# Reading a nanobody interface on an ArsR-family regulator, one substitution at a time

The target is a DNA-binding transcriptional regulator of the ArsR family from Pseudomonadota, and the sequence shown may be one domain of it. Proteins of this family are typically small winged-helix repressors, many of which let go of DNA when they sense a metal ion.

Target sequence: MTQLQVRRTEAANACIEVLDTAFFNALCEPVRVQLVRALVLQGEADIQTIAAGFKQDRSVISRHLQVLEKAGIVFSTKTGRHQIFQLNGPEIVERMEAMLRLMRTLVPICCPGR

The site lies mostly on two helical stretches of the target, one between R7 and V18, the other between E91 and I109. Acidic residues (E10, E17, E91, E94) share this surface with small or greasy ones (A14, V18, A98, L102, L106) and with basic R95 and R101. E69, K70, A71, G72, F75 and N88 also belong to it.

The binder is a nanobody, a single antibody domain that usually grips its target with three loops, CDR1, CDR2 and CDR3. Its residues are numbered sequentially along the chain shown, not by an antibody scheme.

Starting binder: QVQLVESGGGLVQAGGSLRLSCAASGRTFSRYNMGWFRQAPGKEREFVAAISSDGGRTYYADSVKGRFTISRDNAKNTVYLQMNSLKPEDTAVYYCAAGYGGISSGLFGVLVTYWGQGTQVTVSS

Modelled complex:
Amino acid sequence: MTQLQVRRTEAANACIEVLDTAFFNALCEPVRVQLVRALVLQGEADIQTIAAGFKQDRSVISRHLQVLEKAGIVFSTKTGRHQIFQLNGPEIVERMEAMLRLMRTLVPICCPGR
Amino acid sequence: QVQLVESGGGLVQAGGSLRLSCAASGRTFSRYNMGWFRQAPGKEREFVAAISSDGGRTYYADSVKGRFTISRDNAKNTVYLQMNSLKPEDTAVYYCAAGYGGISSGLFGVLVTYWGQGTQVTVSS
């Protein structure tokens, strides 16, 4: 096997591992994208405030927020009896930067002359 | 935001064993894949082992397969490297690493976000 073939195999495997992640899966649902938009607009909010802007009931919204939280896209804090949700901007940026570093490493391997 | 502190290095005779530990600070430890790299004087830092965030997958450099075991304890925010059957060529500074993405490729090092300060392992013949 040539060194180029070995490098291309490594690149193909790395692409799958980067793209098949909980982070991207969490954002592949339209309602979760709209939840992210809502938090951008509001800064922070409890579940009742967030859910008021959606057709889905509170239990469905809560489940989607949990998916986003497990993926590190949002986080929550408890203030009194309320759970307040916010975007986890620093972790989102950190993850995107790591993905960009990988993609820049892969471009010369997968896409010669580009 | 995440600090990694290695311990457990030292001097050991060939054929001996050491267990390295890496303590992580921060409440996002369970989302990182963790790994160990090593660097001998005058050489490039090289991959040793990695473990997925849930502990379900491990990968090893060919030079350490069957001798080294990586594990993690997410309740203690700690990753371990059990090193058995040590050889003089294992002599290096060992670095703990934390990153995102996959661990099954030779490219895990590109995905590393945080590095520890390193701990010296010296294997005498």
């Amino acid at each position: 096997m040539t060194q180029l073939q070995v490098r291309r195999t490594e690149a193909a495997n790395a692409c799958i591992e980067v793209l098949d992640t909980a982070f991207f899966n969490a954002l592949c649902e339209p309602v979760r994208v709209q939840l992210v938009r809502a938090l951008v607009l509001q800064g922070e909010a409890d579940i009742q405030t967030i859910a008021a802007g959606f057709k889905q009931d509170r239990s469905v919204i809560s489940r989607h927020l949990q998916v986003l939280e497990k993926a590190g896209i949002v986080f929550s804090t408890k203030t009194g009896r309320h759970q307040i949700f916010q975007l986890n901007g620093p972790e989102i940026v950190e993850r995107m930067e790591a993905m960009l570093r990988l993609m820049r490493t892969l471009v010369p391997i997968c896409c010669p002359g580009r | 935001q995440v600090q990694l502190v290695e311990s457990g290095g030292g001097l050991v005779q060939a054929g001996g064993s050491l267990r390295l530990s890496c303590a992580a600070s921060g409440r996002t430890f369970s989302r990182y894949n963790m790994g160990w790299f090593r660097q001998a004087p005058g050489k490039e830092r090289e991959f040793v082992a990695a473990i997925s965030s849930d502990g379900g997958r491990t990968y090893y450099a060919d030079s350490v397969k069957g001798r080294f075991t990586i594990s993690r304890d997410n309740a203690k925010n700690t990753v371990y490297l059990q090193m058995n059957s040590l050889k003089p060529e294992d002599t290096a500074v060992y670095y703990c690493a934390a990153g995102y993405g996959g661990i099954s490729s030779g490219l895990f090092g590109v995905l590393v976000t945080y590095w520890g300060q390193g701990t010296q392992v010296t294997v005498s013949s």

Structures and outcomes alike are computed, not measured: every effect reported here rests on how a structure prediction model scores the interface. Each step tries its substitutions on the working design, meaning the best one so far.

Step 1. The substitutions are R31S in CDR1 and Y100W in CDR3. Following R31S + Y100W, this binder is predicted to bind the target more weakly, so the working design stays as it was. The model cannot place either version on the target with confidence, so there are no dependable contacts to compare. Serine removes a positive charge and tryptophan enlarges an aromatic ring, but nothing here shows which change matters.

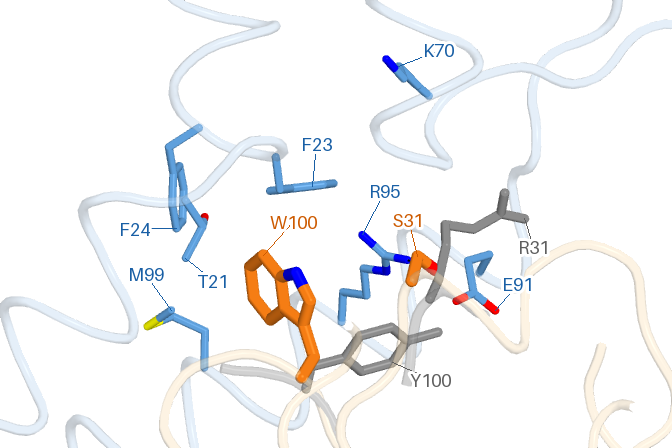
Close-up of R31S and Y100W, with the old side chains in gray, the new ones in orange and target residues, including E91 and R95, in blue. Dashes in these pictures mark polar contacts in a single prediction; the discussion ignores those that don't recur across predictions.

Step 2. The substitutions are G102E and T113V, both in CDR3. The predicted change in binding for G102E + T113V is a decrease, and neither is carried forward. G102E adds a negative charge, while T113V trades a hydroxyl group for a purely greasy side chain. Without a reliable placement before or after, the contacts cannot explain the result or divide the blame.

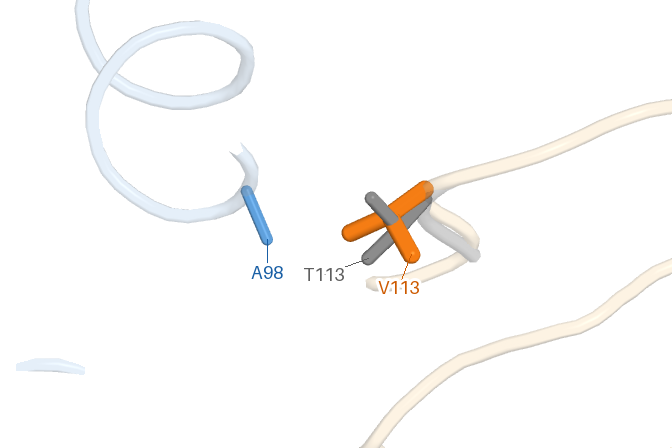
Close-up of T113V near target residue A98, with the old binder laid onto the new pose.

Step 3. The substitution is L107Y, in CDR3. The L107Y variant is scored, and the predicted verdict is beneficial, so Y107 joins the working design. L107 has no dependable contacts to describe, but Y107 settles against the target's E10, A14, L102, T105 and L106. A likely reason is that the broad aromatic ring covers this mixed, partly greasy patch well. The substitution is tested alone, so the predicted gain belongs to it.

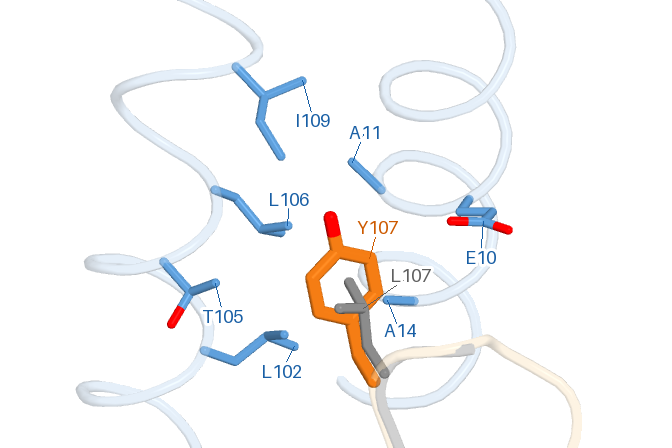
Close-up of L107Y with target residues including E10, A14, L102, T105 and L106.

Step 4. The substitution is Y100E, in CDR3. The predicted effect of Y100E on binding is strongly detrimental, and Y100 stays. In the working design, Y100 lies against the target's E91, E94 and R95 and hydrogen-bonds to E94. With E100, the model loses its confident placement altogether. The probable cause is charge: a glutamate here brings a negative side chain towards two acidic target residues, and the aromatic ring is gone as well.

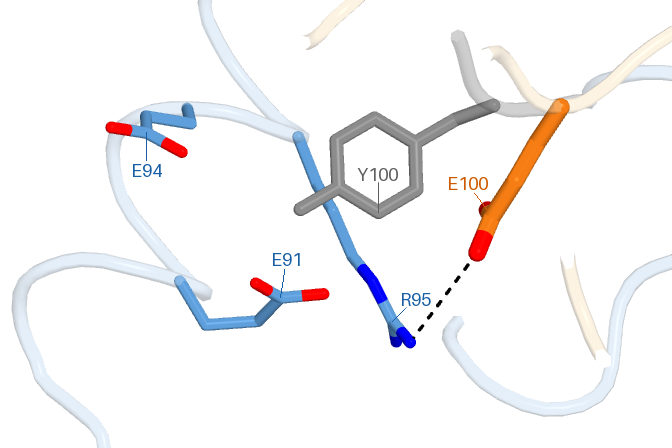
Close-up of Y100E with target residues E91, E94 and R95.

Step 5. The substitution is S105R, in CDR3. Following S105R, this binder is predicted to bind the target about as strongly as before, and the working design keeps S105. That serine rests on the target's N13 and A14 and hydrogen-bonds to E17 through both its backbone and its side chain. R105 gives all this up for a slight touch on E10. Since so little changes overall, the serine's contacts probably contribute only modestly.

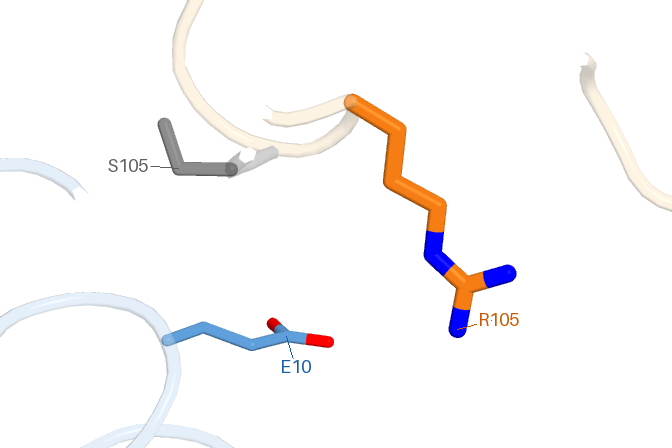
Close-up of S105R near target residue E10, with the old binder laid onto the new pose.

Step 6. The substitution is G101N, in CDR3. The predicted change in binding for G101N is essentially none, and G101 remains. The glycine only grazes the target's E17 and V18. The larger, polar N101 reaches T21 and R95 too, but every one of these contacts is just as light. Extra size appears to bring more neighbors here without a firm interaction with any of them.

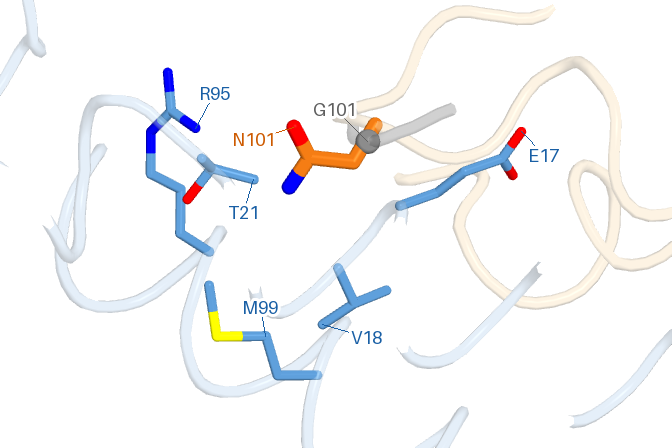
Close-up of G101N with target residues including E17, V18, T21 and R95.

Step 7. The substitution is L111G, in CDR3. The L111G variant is scored, and the predicted verdict is inconsequential, so L111 is retained. This leucine packs against the target's V18, A98 and L102, whereas G111 makes only light contact with A98 and R101. Elsewhere in the binder, Y100 loses its hydrogen bond to E94 and V110 its packing on L102, while T28 gains packing on E91 and R31 is no longer crowded by the like charge of R95. These shifts may offset one another, but the contacts do not settle why so much lost packing costs so little.

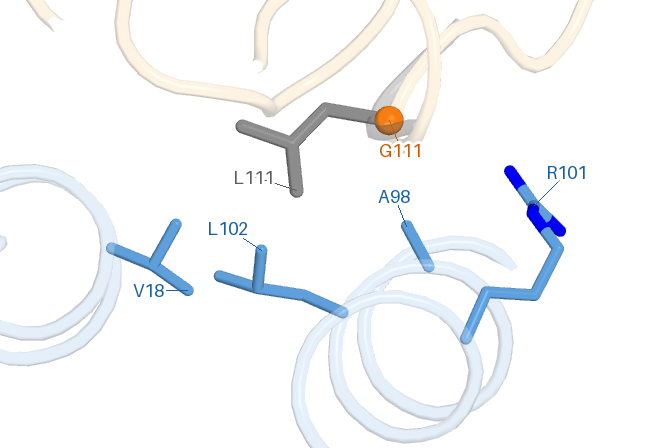
Close-up of L111G with target residues V18, A98, R101 and L102.

Step 8. The substitutions are Y32R in CDR1 and S104M in CDR3. The predicted effect of Y32R + S104M on binding is roughly neutral, and neither is adopted. Y32 hydrogen-bonds to the target's E94, and R32 replaces that with a salt bridge, a pairing of opposite charges. S104 bonds to E17 through both backbone and side chain, and M104 keeps only the backbone bond. A gain at one position could be hiding a loss at the other, but the pair cannot show it.

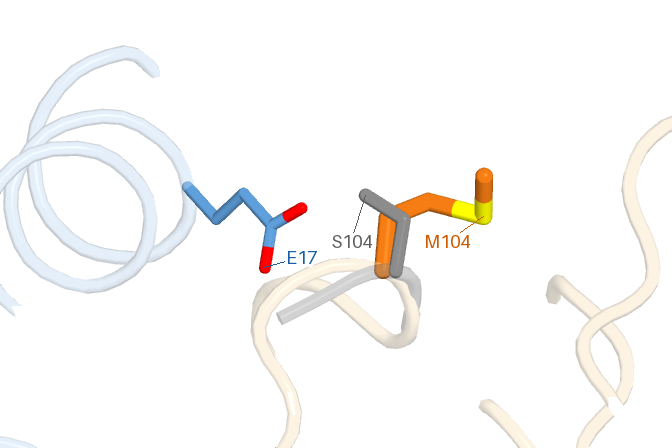
Close-up of S104M with target residue E17.

Step 9. The substitutions are Y32R in CDR1 and Y114M in CDR3. Following Y32R + Y114M, this binder is predicted to bind the target about as strongly as before, and the working design is unchanged. R32 again forms a salt bridge with the target's E94. Y114 packs against that same glutamate and hydrogen-bonds to it, while M114 merely brushes it, having no polar group to offer. Among the surrounding changes, T113 gains a hydrogen bond to E94 as Y100 loses one, so interactions with this residue are largely reshuffled.

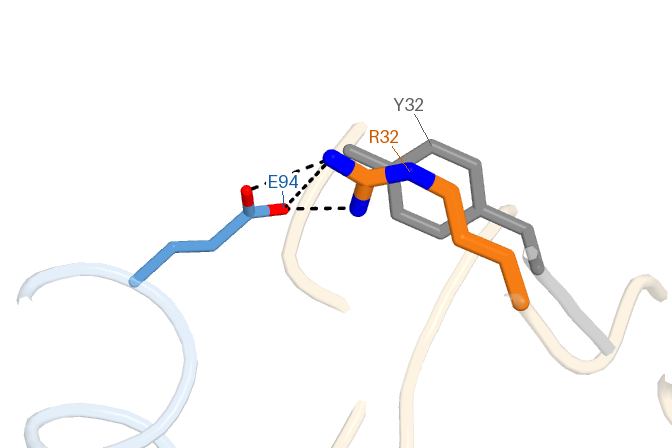
Close-up of Y32R with target residue E94.

Step 10. The substitutions are Y32H in CDR1 and Y100F in CDR3. The predicted change in binding for Y32H + Y100F is an increase, and both enter the working design. H32 has only a faint contact with the target's E94, where Y32 had a hydrogen bond. F100 also gives up a hydrogen bond to E94, yet still packs on E91, E94 and R95. The aromatic ring may therefore be the more useful part of residue 100, though the pair leaves the credit undivided.

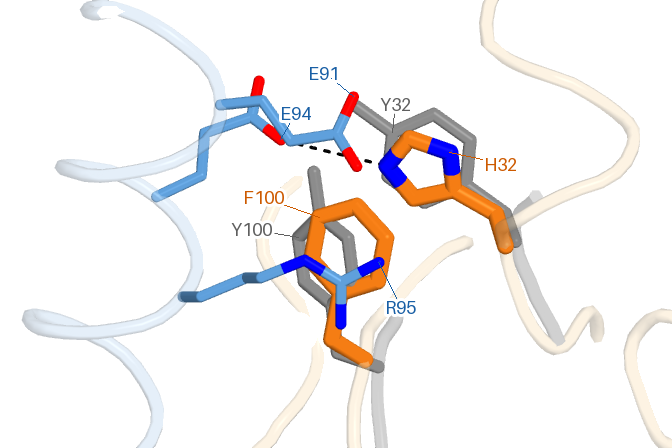
Close-up of Y32H and Y100F with target residues E91, E94 and R95.

Step 11. The substitution is T113S, in CDR3. The T113S variant is scored, and the predicted verdict is beneficial, so S113 is carried forward. T113 makes only light contact with the target's E94, A98 and R101. S113 hydrogen-bonds to E94 and R101 and packs on E94. Serine keeps threonine's hydroxyl group but is smaller, which may let it fit more closely. H32 and T28 also gain packing, on E94 and E91 respectively, while I103 loses a backbone hydrogen bond to E17.

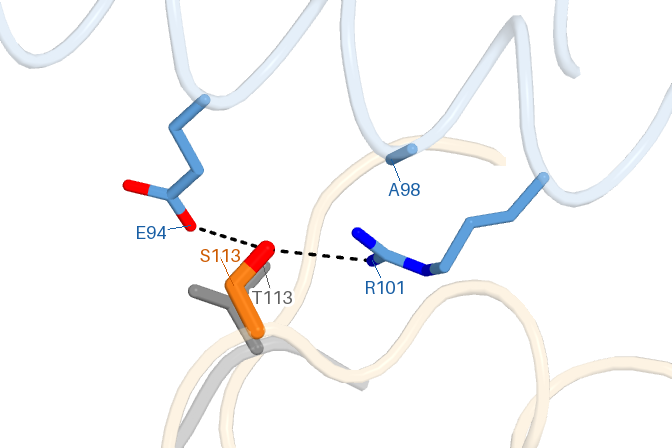
Close-up of T113S with target residues E94, A98 and R101.

Step 12. The substitution is R31K, in CDR1. The predicted effect of R31K on binding is strongly detrimental, and R31 stays. The arginine packs on the target's G72 and E91 and forms a salt bridge with E91, despite the like charge of R95 close by. K31 keeps the positive charge but not the salt bridge, and only skims E69, G72 and E91. Charge alone seems insufficient here; arginine's larger, flatter charged group probably suits the spot better.

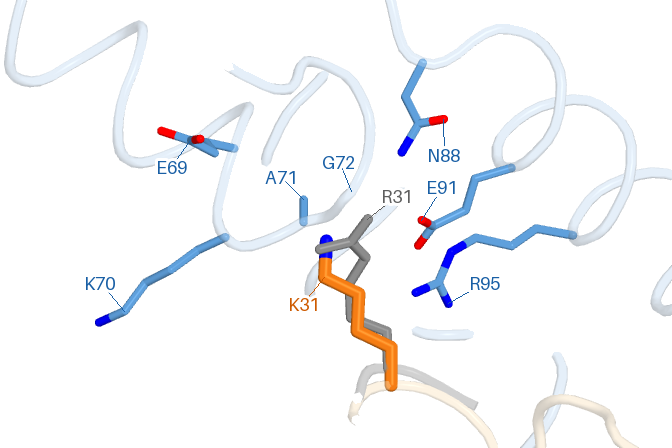
Close-up of R31K with target residues including E69, G72, E91 and R95.

Step 13. The substitutions are L111R and V112T, both in CDR3. Following L111R + V112T, this binder is predicted to bind the target more weakly, and both are dropped. L111 packs on the target's V18, A98 and L102, with a backbone hydrogen bond to R101. R111 gains a salt bridge with E17 but retains only the packing on L102, and its backbone bond disappears. Position 112 keeps its own backbone bond to R101. Setting a charged side chain on a largely greasy patch may cost more than the salt bridge returns, although V112T could contribute.

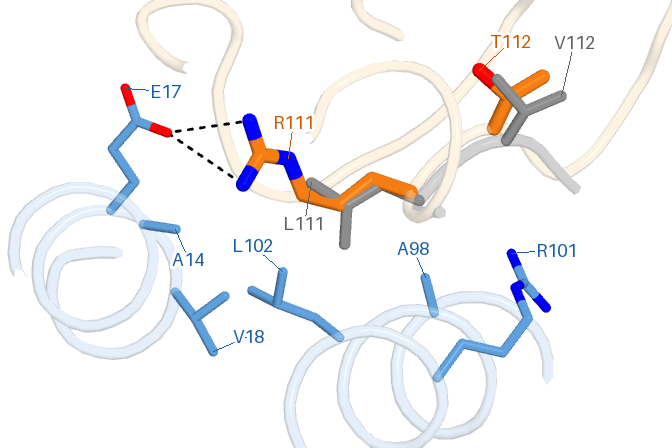
Close-up of L111R and V112T with target residues including E17, V18, A98, R101 and L102.

Step 14. The substitution is S104N, in CDR3. The predicted change in binding for S104N is close to none, and S104 remains. The serine hydrogen-bonds to the target's E17; the larger N104, though also polar, makes only light contact with it. Losing that bond makes little predicted difference, which suggests it is a minor part of the interface.

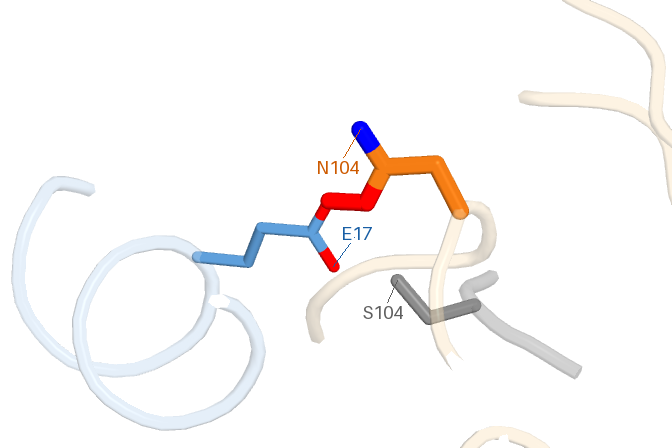
Close-up of S104N with target residue E17.

Step 15. The substitutions are R31A in CDR1 and Y107K in CDR3. The R31A + Y107K variant is scored, and the predicted verdict is strongly detrimental, so both are rejected. R31 brings its salt bridge with the target's E91, and Y107 its packing on E10, A14, L102, T105 and L106. With A31 and K107, the confident placement vanishes. Alanine has no charge to offer E91, and lysine has no aromatic ring to cover the patch; either loss, or both, may be responsible.

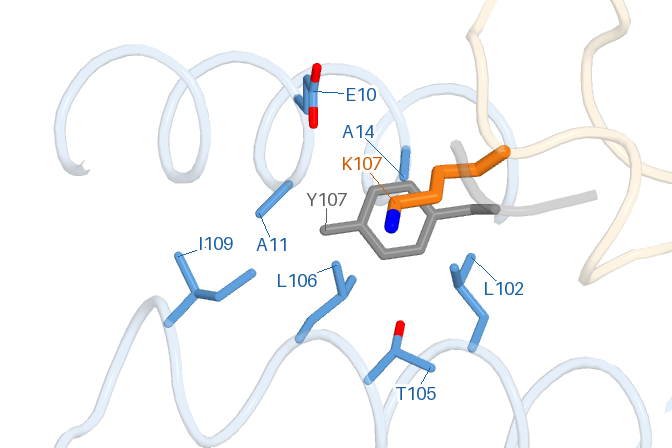
Close-up of Y107K with target residues including E10, A14, L102, T105 and L106.

Step 16. The substitutions are T28G and H32R, both in CDR1. The predicted effect of T28G + H32R on binding is favorable, and both are carried forward. T28 packs on the target's E91, while G28 barely meets it. H32 packs on E94 and hydrogen-bonds to it; R32 forms a salt bridge instead. Arginine's full positive charge is a plausible source of the gain, but R32 made the same salt bridge in two earlier pairs without a net benefit, so the credit stays shared.

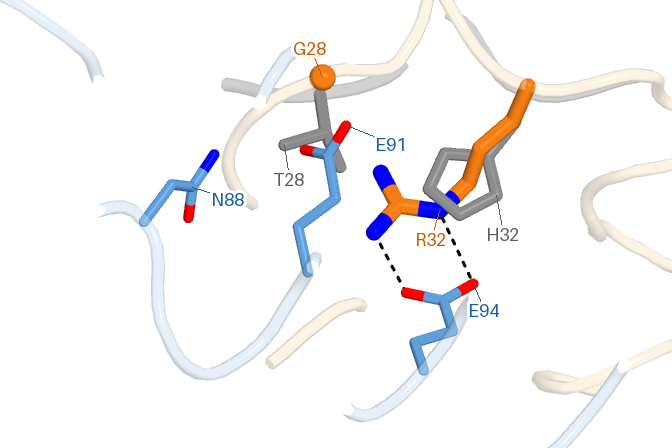
Close-up of T28G and H32R with target residues N88, E91 and E94.

Step 17. The substitution is R57S, in CDR2. Following R57S, this binder is predicted to bind the target about as strongly as before, and R57 is kept. The arginine forms a salt bridge with the target's E17, whereas the short, uncharged S57 has no lasting contact with the target. That salt bridge probably adds little to the whole.

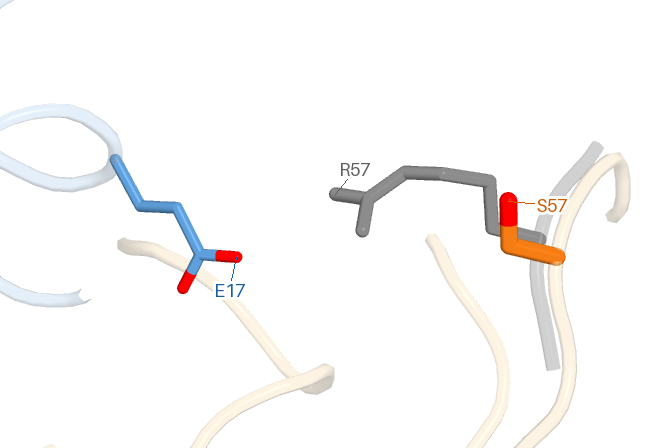
Close-up of R57S with target residue E17.

The best design overall is therefore the one from step 16. It differs from the start by T28G, Y32R, Y100F, L107Y and T113S, and its predicted binding is far better, on an interface modelled with moderate confidence.

Final binder: QVQLVESGGGLVQAGGSLRLSCAASGRGFSRRNMGWFRQAPGKEREFVAAISSDGGRTYYADSVKGRFTISRDNAKNTVYLQMNSLKPEDTAVYYCAAGFGGISSGYFGVLVSYWGQGTQVTVSS

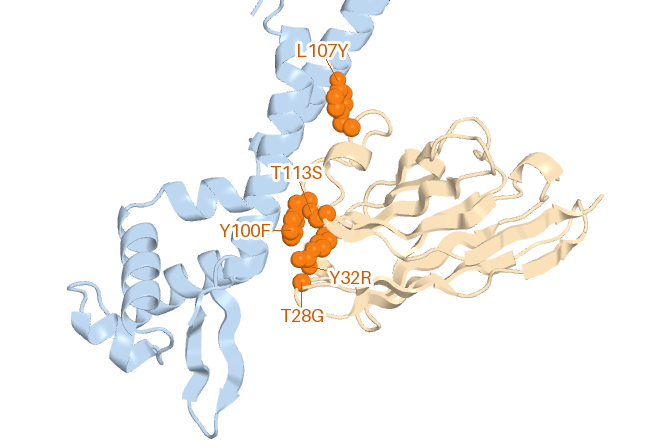
The whole final complex, with the target in pale blue, the binder in pale orange and the side chains that differ from the start as orange spheres.

What does this target want from a binder? The predictions favor an aromatic side chain at 107, where tyrosine covers the patch formed by the target's E10, A14, L102, T105 and L106. They also favor arginine at 31, facing E91. Lysine alone is a poor substitute there, and the serine and alanine versions also fare badly, though each was tested alongside another change.

Position 100 suits an aromatic ring against E91, E94 and R95. Phenylalanine is in the best design, while glutamate is strongly disfavored; tryptophan appeared only in a losing pair, before any confident placement existed. At 113, a small side chain with a hydroxyl group looks best, with serine ahead of threonine. Arginine at 32 suits acidic E94 on paper, but its own contribution is unproven, as is that of glycine at 28.

Other positions look more forgiving. Changes at 57, 101, 104 and 105 make little predicted difference, even where contacts with E17 are lost. Leucine at 111 tolerates glycine, yet arginine there, paired with V112T, does worse.

The main things to avoid are a negative charge facing E91 and E94, the loss of arginine at 31, and, more tentatively, a charged side chain on the greasy patches beneath 107 and 111. A new salt bridge or hydrogen bond is no guarantee of a better prediction; what it replaces matters too.